Side-chain changes in a nanobody against a Rhizoctonia solani protein

The target was the Inhibitor I9 domain-containing protein of Rhizoctonia solani, possibly a single domain of it.

Target sequence: MQPACVSITKAEDKPIADSYLVKLKEGADVEGHLDWIQGQSRKYTGTLYKCKVEYRYENIRGYAAYLSGPALDELTKRDDVQAIYENCEVEPETTE

Starting nanobody, the binder, numbered sequentially along the chain: QVQLVESGGSLVQPGGSLRLSCAASGRTSSIKTMGWFRQAPGKEREFVAAIIAVLGATNYADSAKGRFTLSRDNTKNTVYLQMNSLKPDDTAVYYCAASRSNSLSTDGYRYAYWGQGTQVTVSS

A model of the two together, with the target as the first chain:
Amino acid sequence: MQPACVSITKAEDKPIADSYLVKLKEGADVEGHLDWIQGQSRKYTGTLYKCKVEYRYENIRGYAAYLSGPALDELTKRDDVQAIYENCEVEPETTE
Amino acid sequence: QVQLVESGGSLVQPGGSLRLSCAASGRTSSIKTMGWFRQAPGKEREFVAAIIAVLGATNYADSAKGRFTLSRDNTKNTVYLQMNSLKPDDTAVYYCAASRSNSLSTDGYRYAYWGQGTQVTVSS
């Protein structure tokens, strides 16, 4: 029996440090999940570890967050998580 | 090096429907967000809708909500804008746009790649 840890899909481009996109399973309790994240955030207040929701997407069960260390590890173990992706951003401004 | 090619623009009667397509080619792995903008004669270009490829998260301009649906084929870099209940005010050139960021920005300067546009005309 394999542990139920969600794999993190790596960015092909330069990832934004500690920034992840998270998608929850169909039928997931999104509000309960976000409440759990807030509880995790308080647990790490005053540490170097990040746990902060950056943006919640309205039309899907998903969000963007800064997550590091134990906060990220705990997220990968949740039964309601479908996928986790490294967030990445290339400067939208082009060379002049 | 990304090319965006729109299709599906046409003349339709008020109340009609159209489906626009935008196919991306080239270095498509760099595309994180695709969307649509439009520009009517004498007006500034305005945001219509955008979708983040990896999540399927969408954002719609107020003028599009409830009437337009943006979707993406997960197996290719093509997005579709299904436009229903079309009104004369929807008459515009519709531009496909793509961003290298996972962002649903309404600001066109955030989009690195642009198509040449497809004309939609809603007239009785």

All structures and effects on binding described here came from prediction, and none from an experiment.

Variant 1. We begin with arginine in place of Asn102, in the binder's CDR3. The asparagine had no contacts to speak of, since the starting design could not be placed reliably on the target. This variant ranked lower. It could not be placed either, so no contact explained the drop. The starting design remained the template, meaning the best design so far, on which each variant was built and against which it was judged.

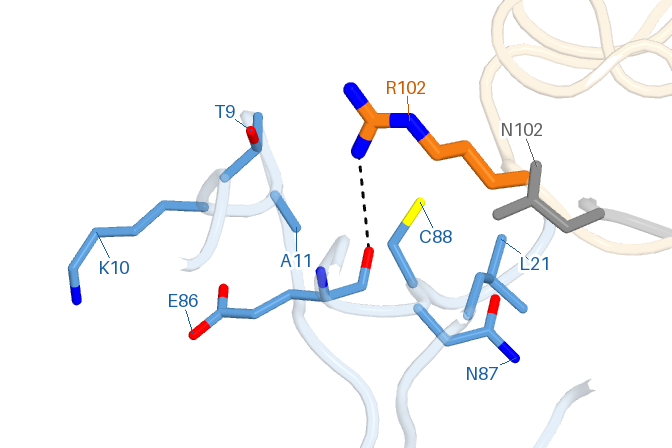
Arginine (orange) in place of Asn102 (gray), with target residues in blue, including Leu21, Glu86, Asn87 and Cys88. These views use one predicted model apiece and draw its polar contacts as dashes; the text goes by what most predictions agree on, which may be fewer bonds.

Variant 2. Next came arginine in place of Asn59, in CDR2, again a residue with no dependable contacts. Computed binding went up sharply, and this became the template. The nanobody now had a defined position, with Arg59 just grazing the target's Tyr55. So light a touch hardly explains the gain, though a long, positive side chain may suit a region containing the target's Glu54 and Glu58.

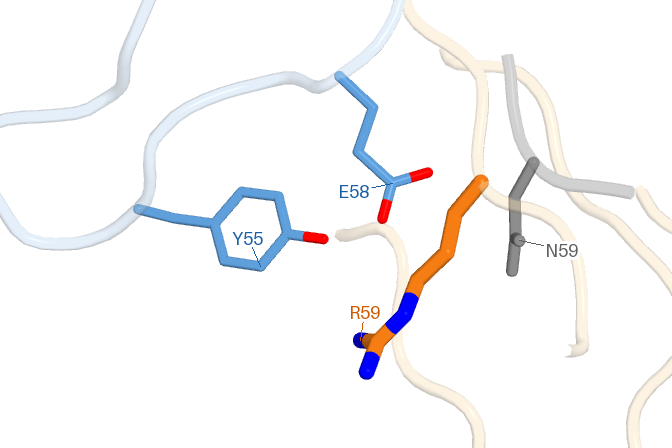
Arginine in place of Asn59, with the target's Tyr55 and Glu58.

Variant 3. Also in CDR2, we had lysine in place of Val54, which had rested against the target's Tyr85. The calculation favored the change, and it was carried forward. Lys54 formed a salt bridge with the target's Glu12, a plausible source of the gain. Elsewhere, the binder's Lys32 met the target's Cys88, while its Thr58 and Tyr60 engaged the target's Glu58, the threonine through a hydrogen bond between backbones. In exchange, the binder's Gln1 left the target's Glu93, its Leu55 left Tyr57, and its Asn102 gave up a hydrogen bond to Asn87.

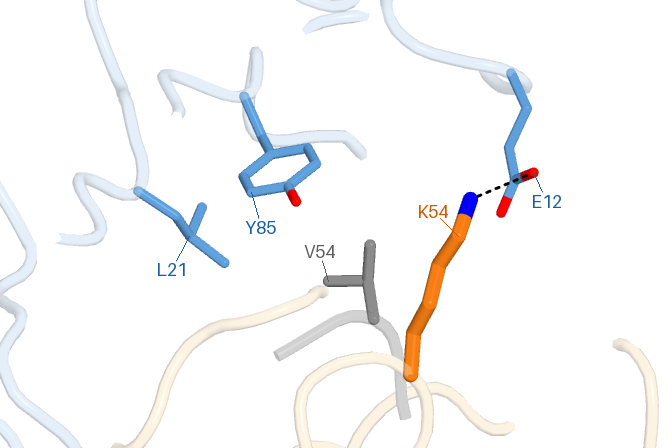
Lysine in place of Val54, with the target's Glu12, Leu21 and Tyr85.

Variant 4. This one combined histidine in place of Lys32 in CDR1, glycine in place of Ala57 in CDR2, and alanine in place of Ser101 in CDR3. The lysine had formed salt bridges with the target's Glu12 and Asp13 and touched Cys88 and Val90. The alanine had sat against the target's Tyr57 and Ile60, and the serine against Glu89. The variant ranked far lower and was dropped. No reliable complex emerged. Histidine is mostly neutral and would probably weaken the salt bridges, but the three changes could not be separated.

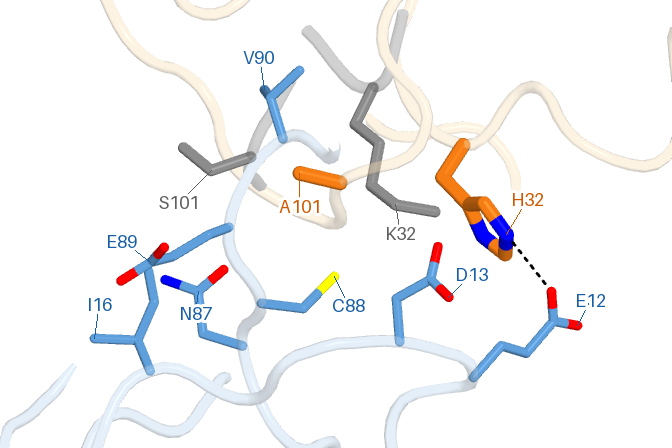
Histidine in place of Lys32 and alanine in place of Ser101, with target residues including Glu12, Asp13, Glu89 and Val90.

Variant 5. Now take arginine in place of Leu55, a CDR2 residue that had nestled against the target's Leu21 and Tyr85. The calculation strongly disfavored it, so leucine stayed. The model lost track of where the nanobody belonged, presumably because a large, charged group fits poorly against this hydrophobic patch.

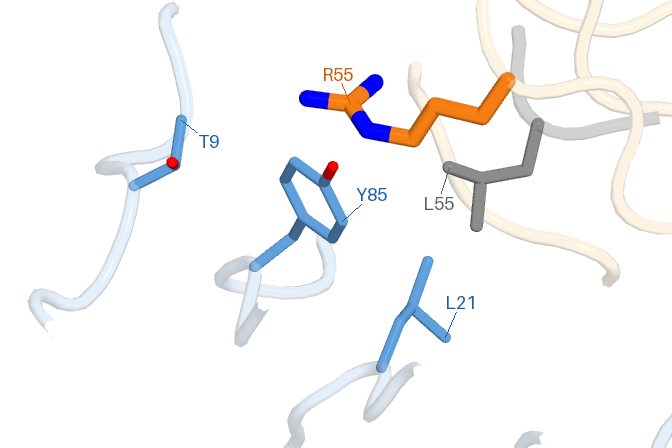
Arginine in place of Leu55, with the target's Thr9, Leu21 and Tyr85.

Variant 6. We returned to position 59, with isoleucine in place of Arg59, which by then lay against the target's Tyr55. Computed binding went down steeply, and the arginine was kept. Isoleucine still touched Tyr55, as now did the binder's Thr106, and its Asn102 gained a hydrogen bond to the backbone of the target's Cys88. However, the binder's Lys32, Ile52 and Lys65 lost contact with the target's Cys88, Tyr57 and Glu58, respectively. Since asparagine had also done poorly here, arginine's reach or charge seemed to matter more than simply touching the ring.

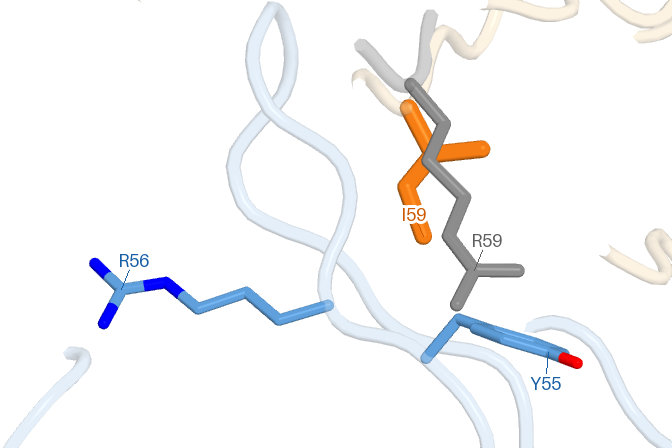
Isoleucine in place of Arg59, with the target's Tyr55 and Arg56.

Variant 7. Here we had alanine in place of Ser29 in CDR1, with tyrosine in place of Lys54 and proline in place of Gly56 in CDR2. The serine had brushed the target's Val90, the lysine had paired with Glu12, and the glycine's backbone had hydrogen-bonded to the target's Asn59. This combination ranked much lower than the template, which stood. Its placement was uncertain. Proline restricts the backbone and has no amide hydrogen to donate, but either of the other changes could have been responsible.

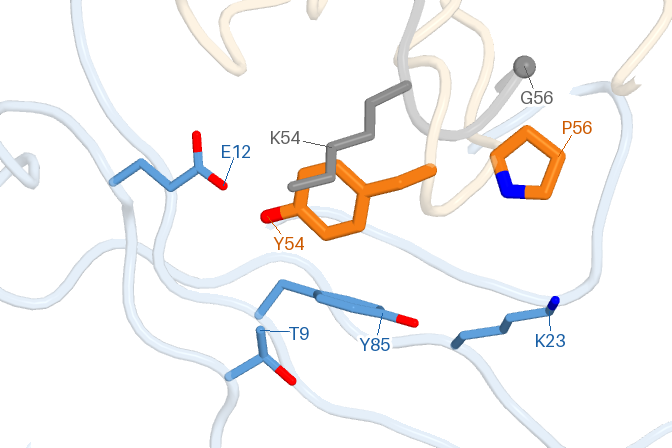
Tyrosine in place of Lys54 and proline in place of Gly56, with target residues including Glu12, Lys23 and Tyr85.

Variant 8. The next change was leucine in place of Asn102. In the template, this CDR3 asparagine touched the target's Leu21, and its backbone hydrogen-bonded to Asn87. The change was heavily disfavored by the calculation and was not kept. There was no trustworthy complex to inspect. With arginine also having ranked lower, the position may prefer a compact, neutral, polar side chain.

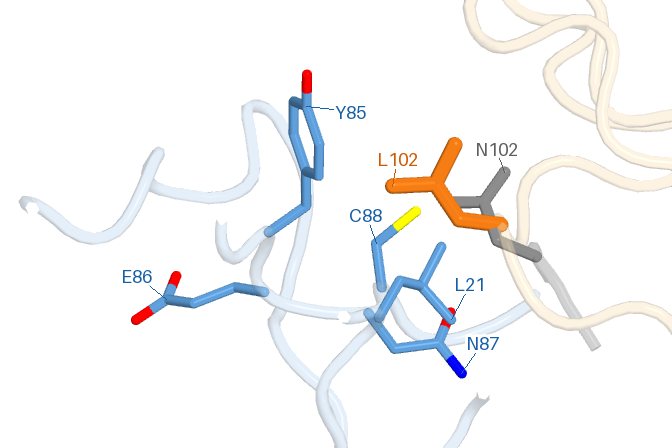
Leucine in place of Asn102, with target residues including Leu21, Asn87 and Cys88.

Variant 9. In CDR1 came glycine in place of Ser29, which had made only glancing contact with the target's Val90. Down went computed binding, by a wide margin, and serine stayed. The nanobody no longer settled in a definite position. That faint contact does not explain the result, and glycine may instead have made the loop too flexible.

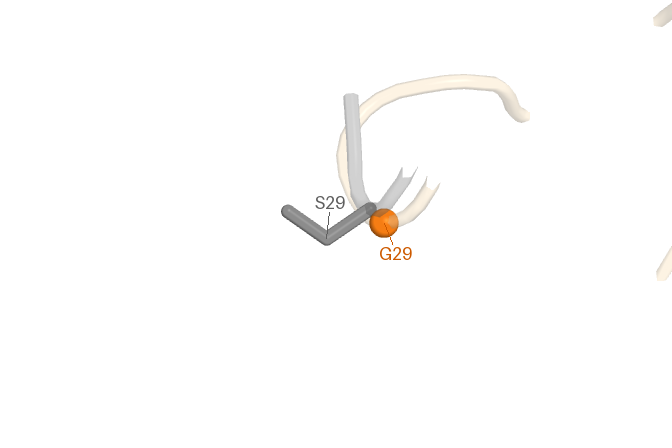
Glycine in place of Ser29, overlaid on the template's pose, with no target residue near enough to draw.

Variant 10. Consider serine in place of Thr58, in CDR2. The threonine's backbone had hydrogen-bonded to the backbone of the target's Glu58 and to its Asn59, and its side chain had both bonded to and leaned on that asparagine. The ranking was essentially unchanged, and the template was retained. Serine preserved the hydrogen bonds and lost only the close packing, which suggested that threonine's methyl group contributed little.

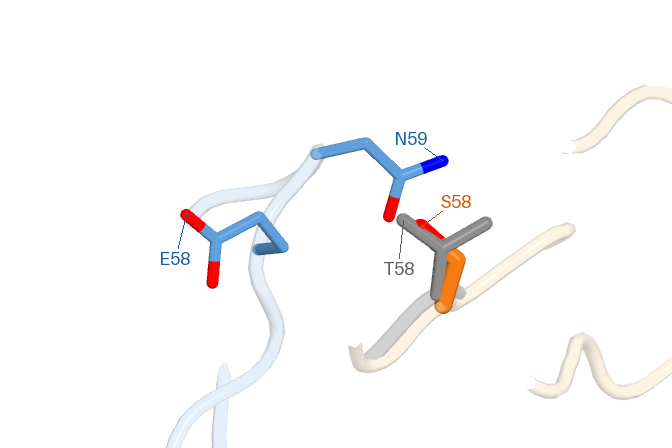
Serine in place of Thr58, with the target's Glu58 and Asn59.

Variant 11. Then came glutamate in place of Arg27, a CDR1 residue that had lain along the target's Glu93 and formed a salt bridge with it. The variant ranked lower and was set aside. Glu27 put a negative charge close to Glu93, probably turning attraction into repulsion. The binder's Leu55 picked up contacts with the target's Tyr57 and Ile60, while its Lys32 lost touch with Cys88.

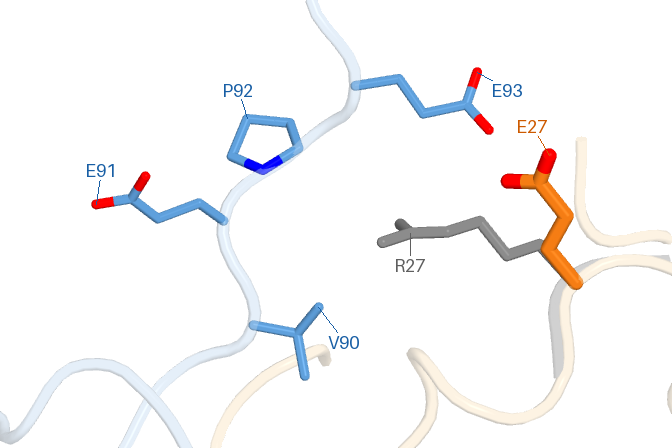
Glutamate in place of Arg27, with the target's Val90, Glu91, Pro92 and Glu93.

Variant 12. This variant carried leucine in place of Ala57, glutamine in place of Arg100, and threonine in place of Ser101. The alanine had touched the target's Tyr57 and Ile60, and the serine Glu89. Arg100, in CDR3, had formed a salt bridge with the target's Glu89, bonded to the backbone of Val90 through both backbone and side chain, and rested on Val90 and Pro92. Computed binding went down markedly, leaving the template as it was. No convincing complex was found. Losing arginine's charge and crowding position 57 were both plausible causes, though neither was isolated.

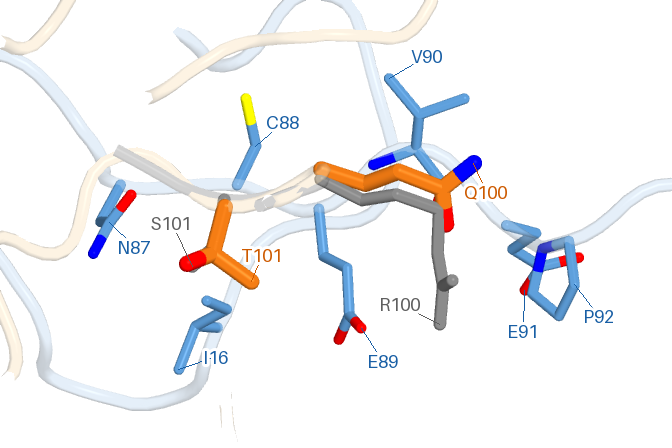
Glutamine in place of Arg100 and threonine in place of Ser101, overlaid on the template's pose, with target residues including Glu89, Val90 and Pro92.

Variant 13. Tyrosine in place of Lys54 now appeared alone, replacing the partner of the target's Glu12. The calculation disfavored it strongly, and lysine remained. The nanobody could not be positioned with any certainty, so this change could have sufficed to sink variant 7. The missing salt bridge was probably not the whole reason, because valine had supported a defined complex without it. Tyrosine itself may have fitted poorly.

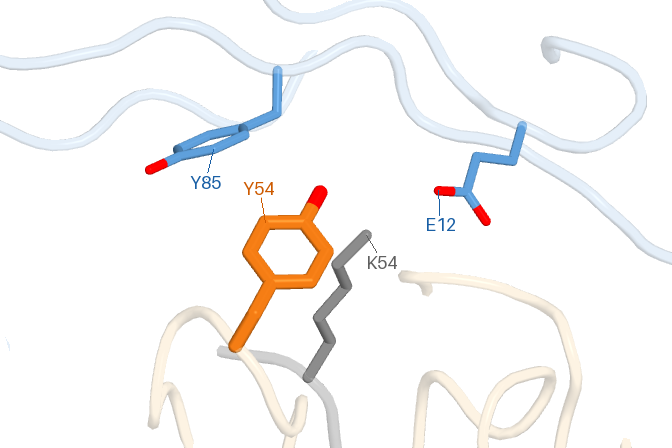
Tyrosine in place of Lys54, with the target's Glu12 and Tyr85.

Variant 14. Next were valine in place of Leu55, glutamine in place of Ala57, and phenylalanine in place of Arg100. The leucine had contacted the target's Leu21 and Tyr85, the alanine Tyr57 and Ile60, and the arginine Glu89, Val90 and Pro92. The result ranked far below the template and was discarded. Its binding position was unresolved. Shorter reach at 55, extra bulk at 57 or the missing charge at 100 could each have contributed.

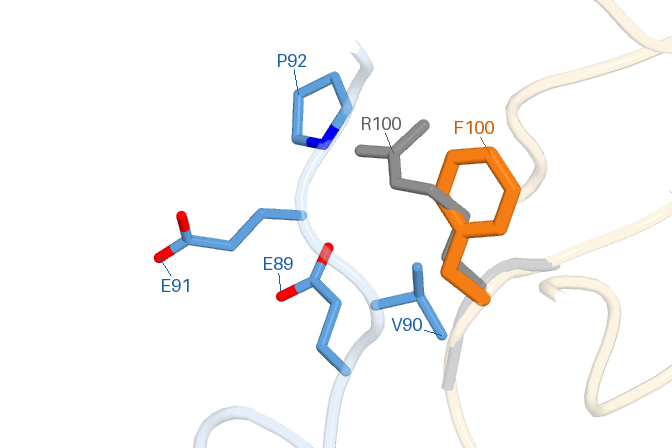
Phenylalanine in place of Arg100, overlaid on the template's pose, with the target's Glu89, Val90, Glu91 and Pro92.

Variant 15. Here we had serine in place of Arg27, lysine in place of Arg100, and leucine in place of Asn102. The arginines had formed salt bridges with the target's Glu93 and Glu89, respectively, and the asparagine had engaged Leu21 and Asn87. Computed binding went down a long way, and none of the changes was kept. No dependable structure resulted. Leu102 had already done comparable damage alone, so we could not tell whether lysine can stand in for Arg100.

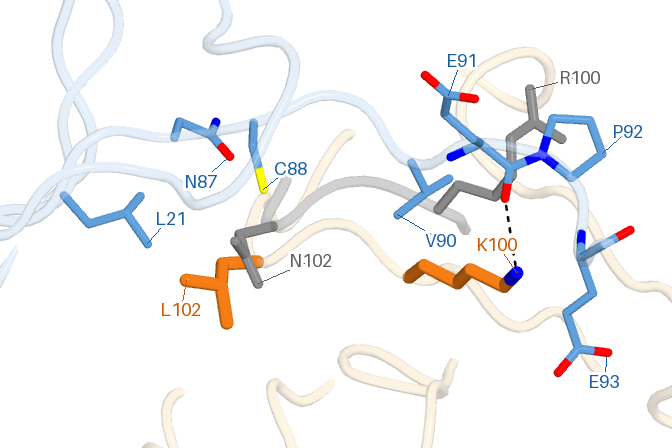
Lysine in place of Arg100 and leucine in place of Asn102, with target residues including Leu21, Asn87, Val90 and Pro92.

Variant 16. This one brought phenylalanine in place of Lys54 and glycine in place of Thr58 in CDR2, with tyrosine in place of Ser105 in CDR3. The lysine had paired with the target's Glu12, the threonine had bonded to its Glu58 and Asn59, and the serine had skimmed its Tyr55. The variant ranked higher and became the template. Phe54 traded the salt bridge for contact with the target's Leu21 and Tyr85, Gly58 kept the backbone hydrogen bonds, and Tyr105 lightly touched the target's Glu54. The binder's Leu55 also reached the target's Tyr57 and Ile60, while its Lys32 left Cys88. Better hydrophobic packing may explain the gain, though no single change can take the credit. The contrast with tyrosine at 54 might reflect its hydroxyl group or the accompanying changes.

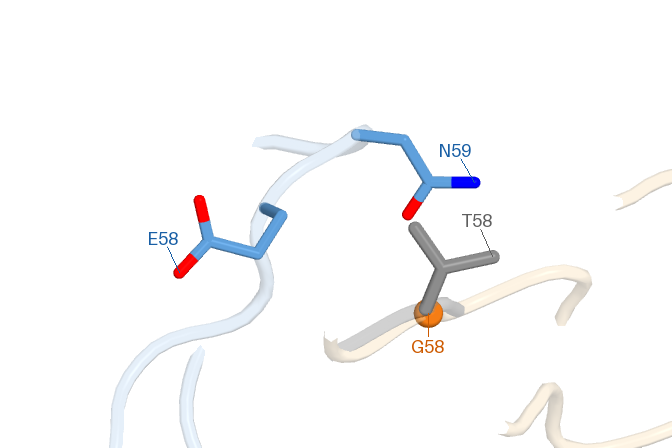
Glycine in place of Thr58, with the target's Glu58 and Asn59.

Variant 17. On that template came valine in place of Ala57, the CDR2 residue tucked against the target's Tyr57 and Ile60. It was sharply disfavored by the calculation, so alanine stayed. The model offered no firm placement. A branched side chain was probably too large for the space, consistent with the earlier variants carrying leucine or glutamine here.

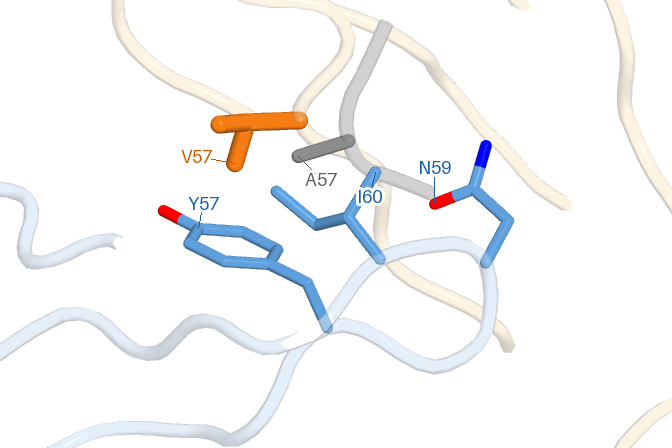
Valine in place of Ala57, with the target's Tyr57, Asn59 and Ile60.

Variant 18. We turn to phenylalanine in place of Ile52 and serine in place of Gly56 in CDR2, with isoleucine in place of Leu104 in CDR3. Ile52 had touched the target's Tyr57, and Gly56 had hydrogen-bonded to its Asn59. Leu104 had rested on the target's Tyr55 and Tyr57, with a backbone hydrogen bond to the former. This variant ranked much lower and was not adopted. It gave no reliable complex. Reshaping the side chains around those tyrosines may have spoiled the fit, as might the loss of glycine's backbone freedom.

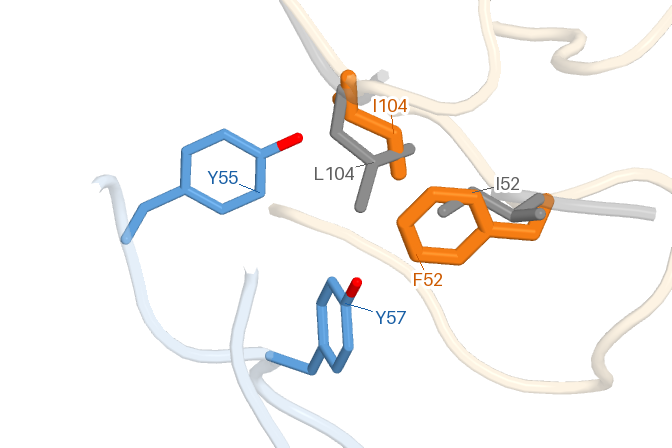
Phenylalanine in place of Ile52 and isoleucine in place of Leu104, overlaid on the template's pose, with the target's Tyr55 and Tyr57.

The best design overall was variant 16, which differed from the start by Phe54, Gly58, Arg59 and Tyr105. It ranked far higher than the starting nanobody, and its interface was predicted with confidence.

Final sequence: QVQLVESGGSLVQPGGSLRLSCAASGRTSSIKTMGWFRQAPGKEREFVAAIIAFLGAGRYADSAKGRFTLSRDNTKNTVYLQMNSLKPDDTAVYYCAASRSNSLYTDGYRYAYWGQGTQVTVSS

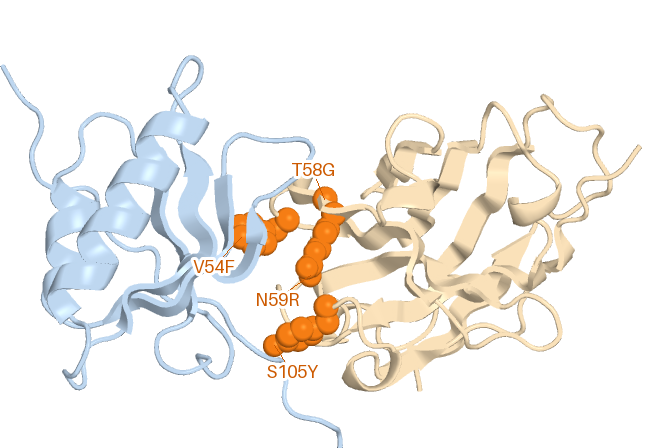
The whole final complex, with the target in pale blue, the binder in pale orange, and side chains that differ from the start as orange spheres.

So what did this target want? The predictions favored a hydrophobic core, with the binder's Phe54 and Leu55 against the target's Leu21 and Tyr85, and its Ile52, Leu55, Ala57 and Leu104 around the target's Tyr57. They favored a small alanine at binder position 57, and arginine at 59 beside the target's Tyr55. Backbone hydrogen bonds ran from binder positions 56 and 58 to the target's Glu58 and Asn59, with the side chain at 58 apparently dispensable. Others ran from 100, 102 and 104 to the target's Val90, Asn87 and Cys88, and Tyr55, respectively.

Around that core, the predictions favored positive side chains facing the target's acidic ones: Arg27 with Glu93, Lys32 with Asp13, Lys65 with Glu58, and Arg100 with Glu89. Of those four, only Arg27 was changed on its own. As for what to avoid, single changes argued against a negative charge at binder position 27, glycine at 29, tyrosine at 54, arginine at 55, added bulk at 57, isoleucine at 59, and leucine or arginine at 102.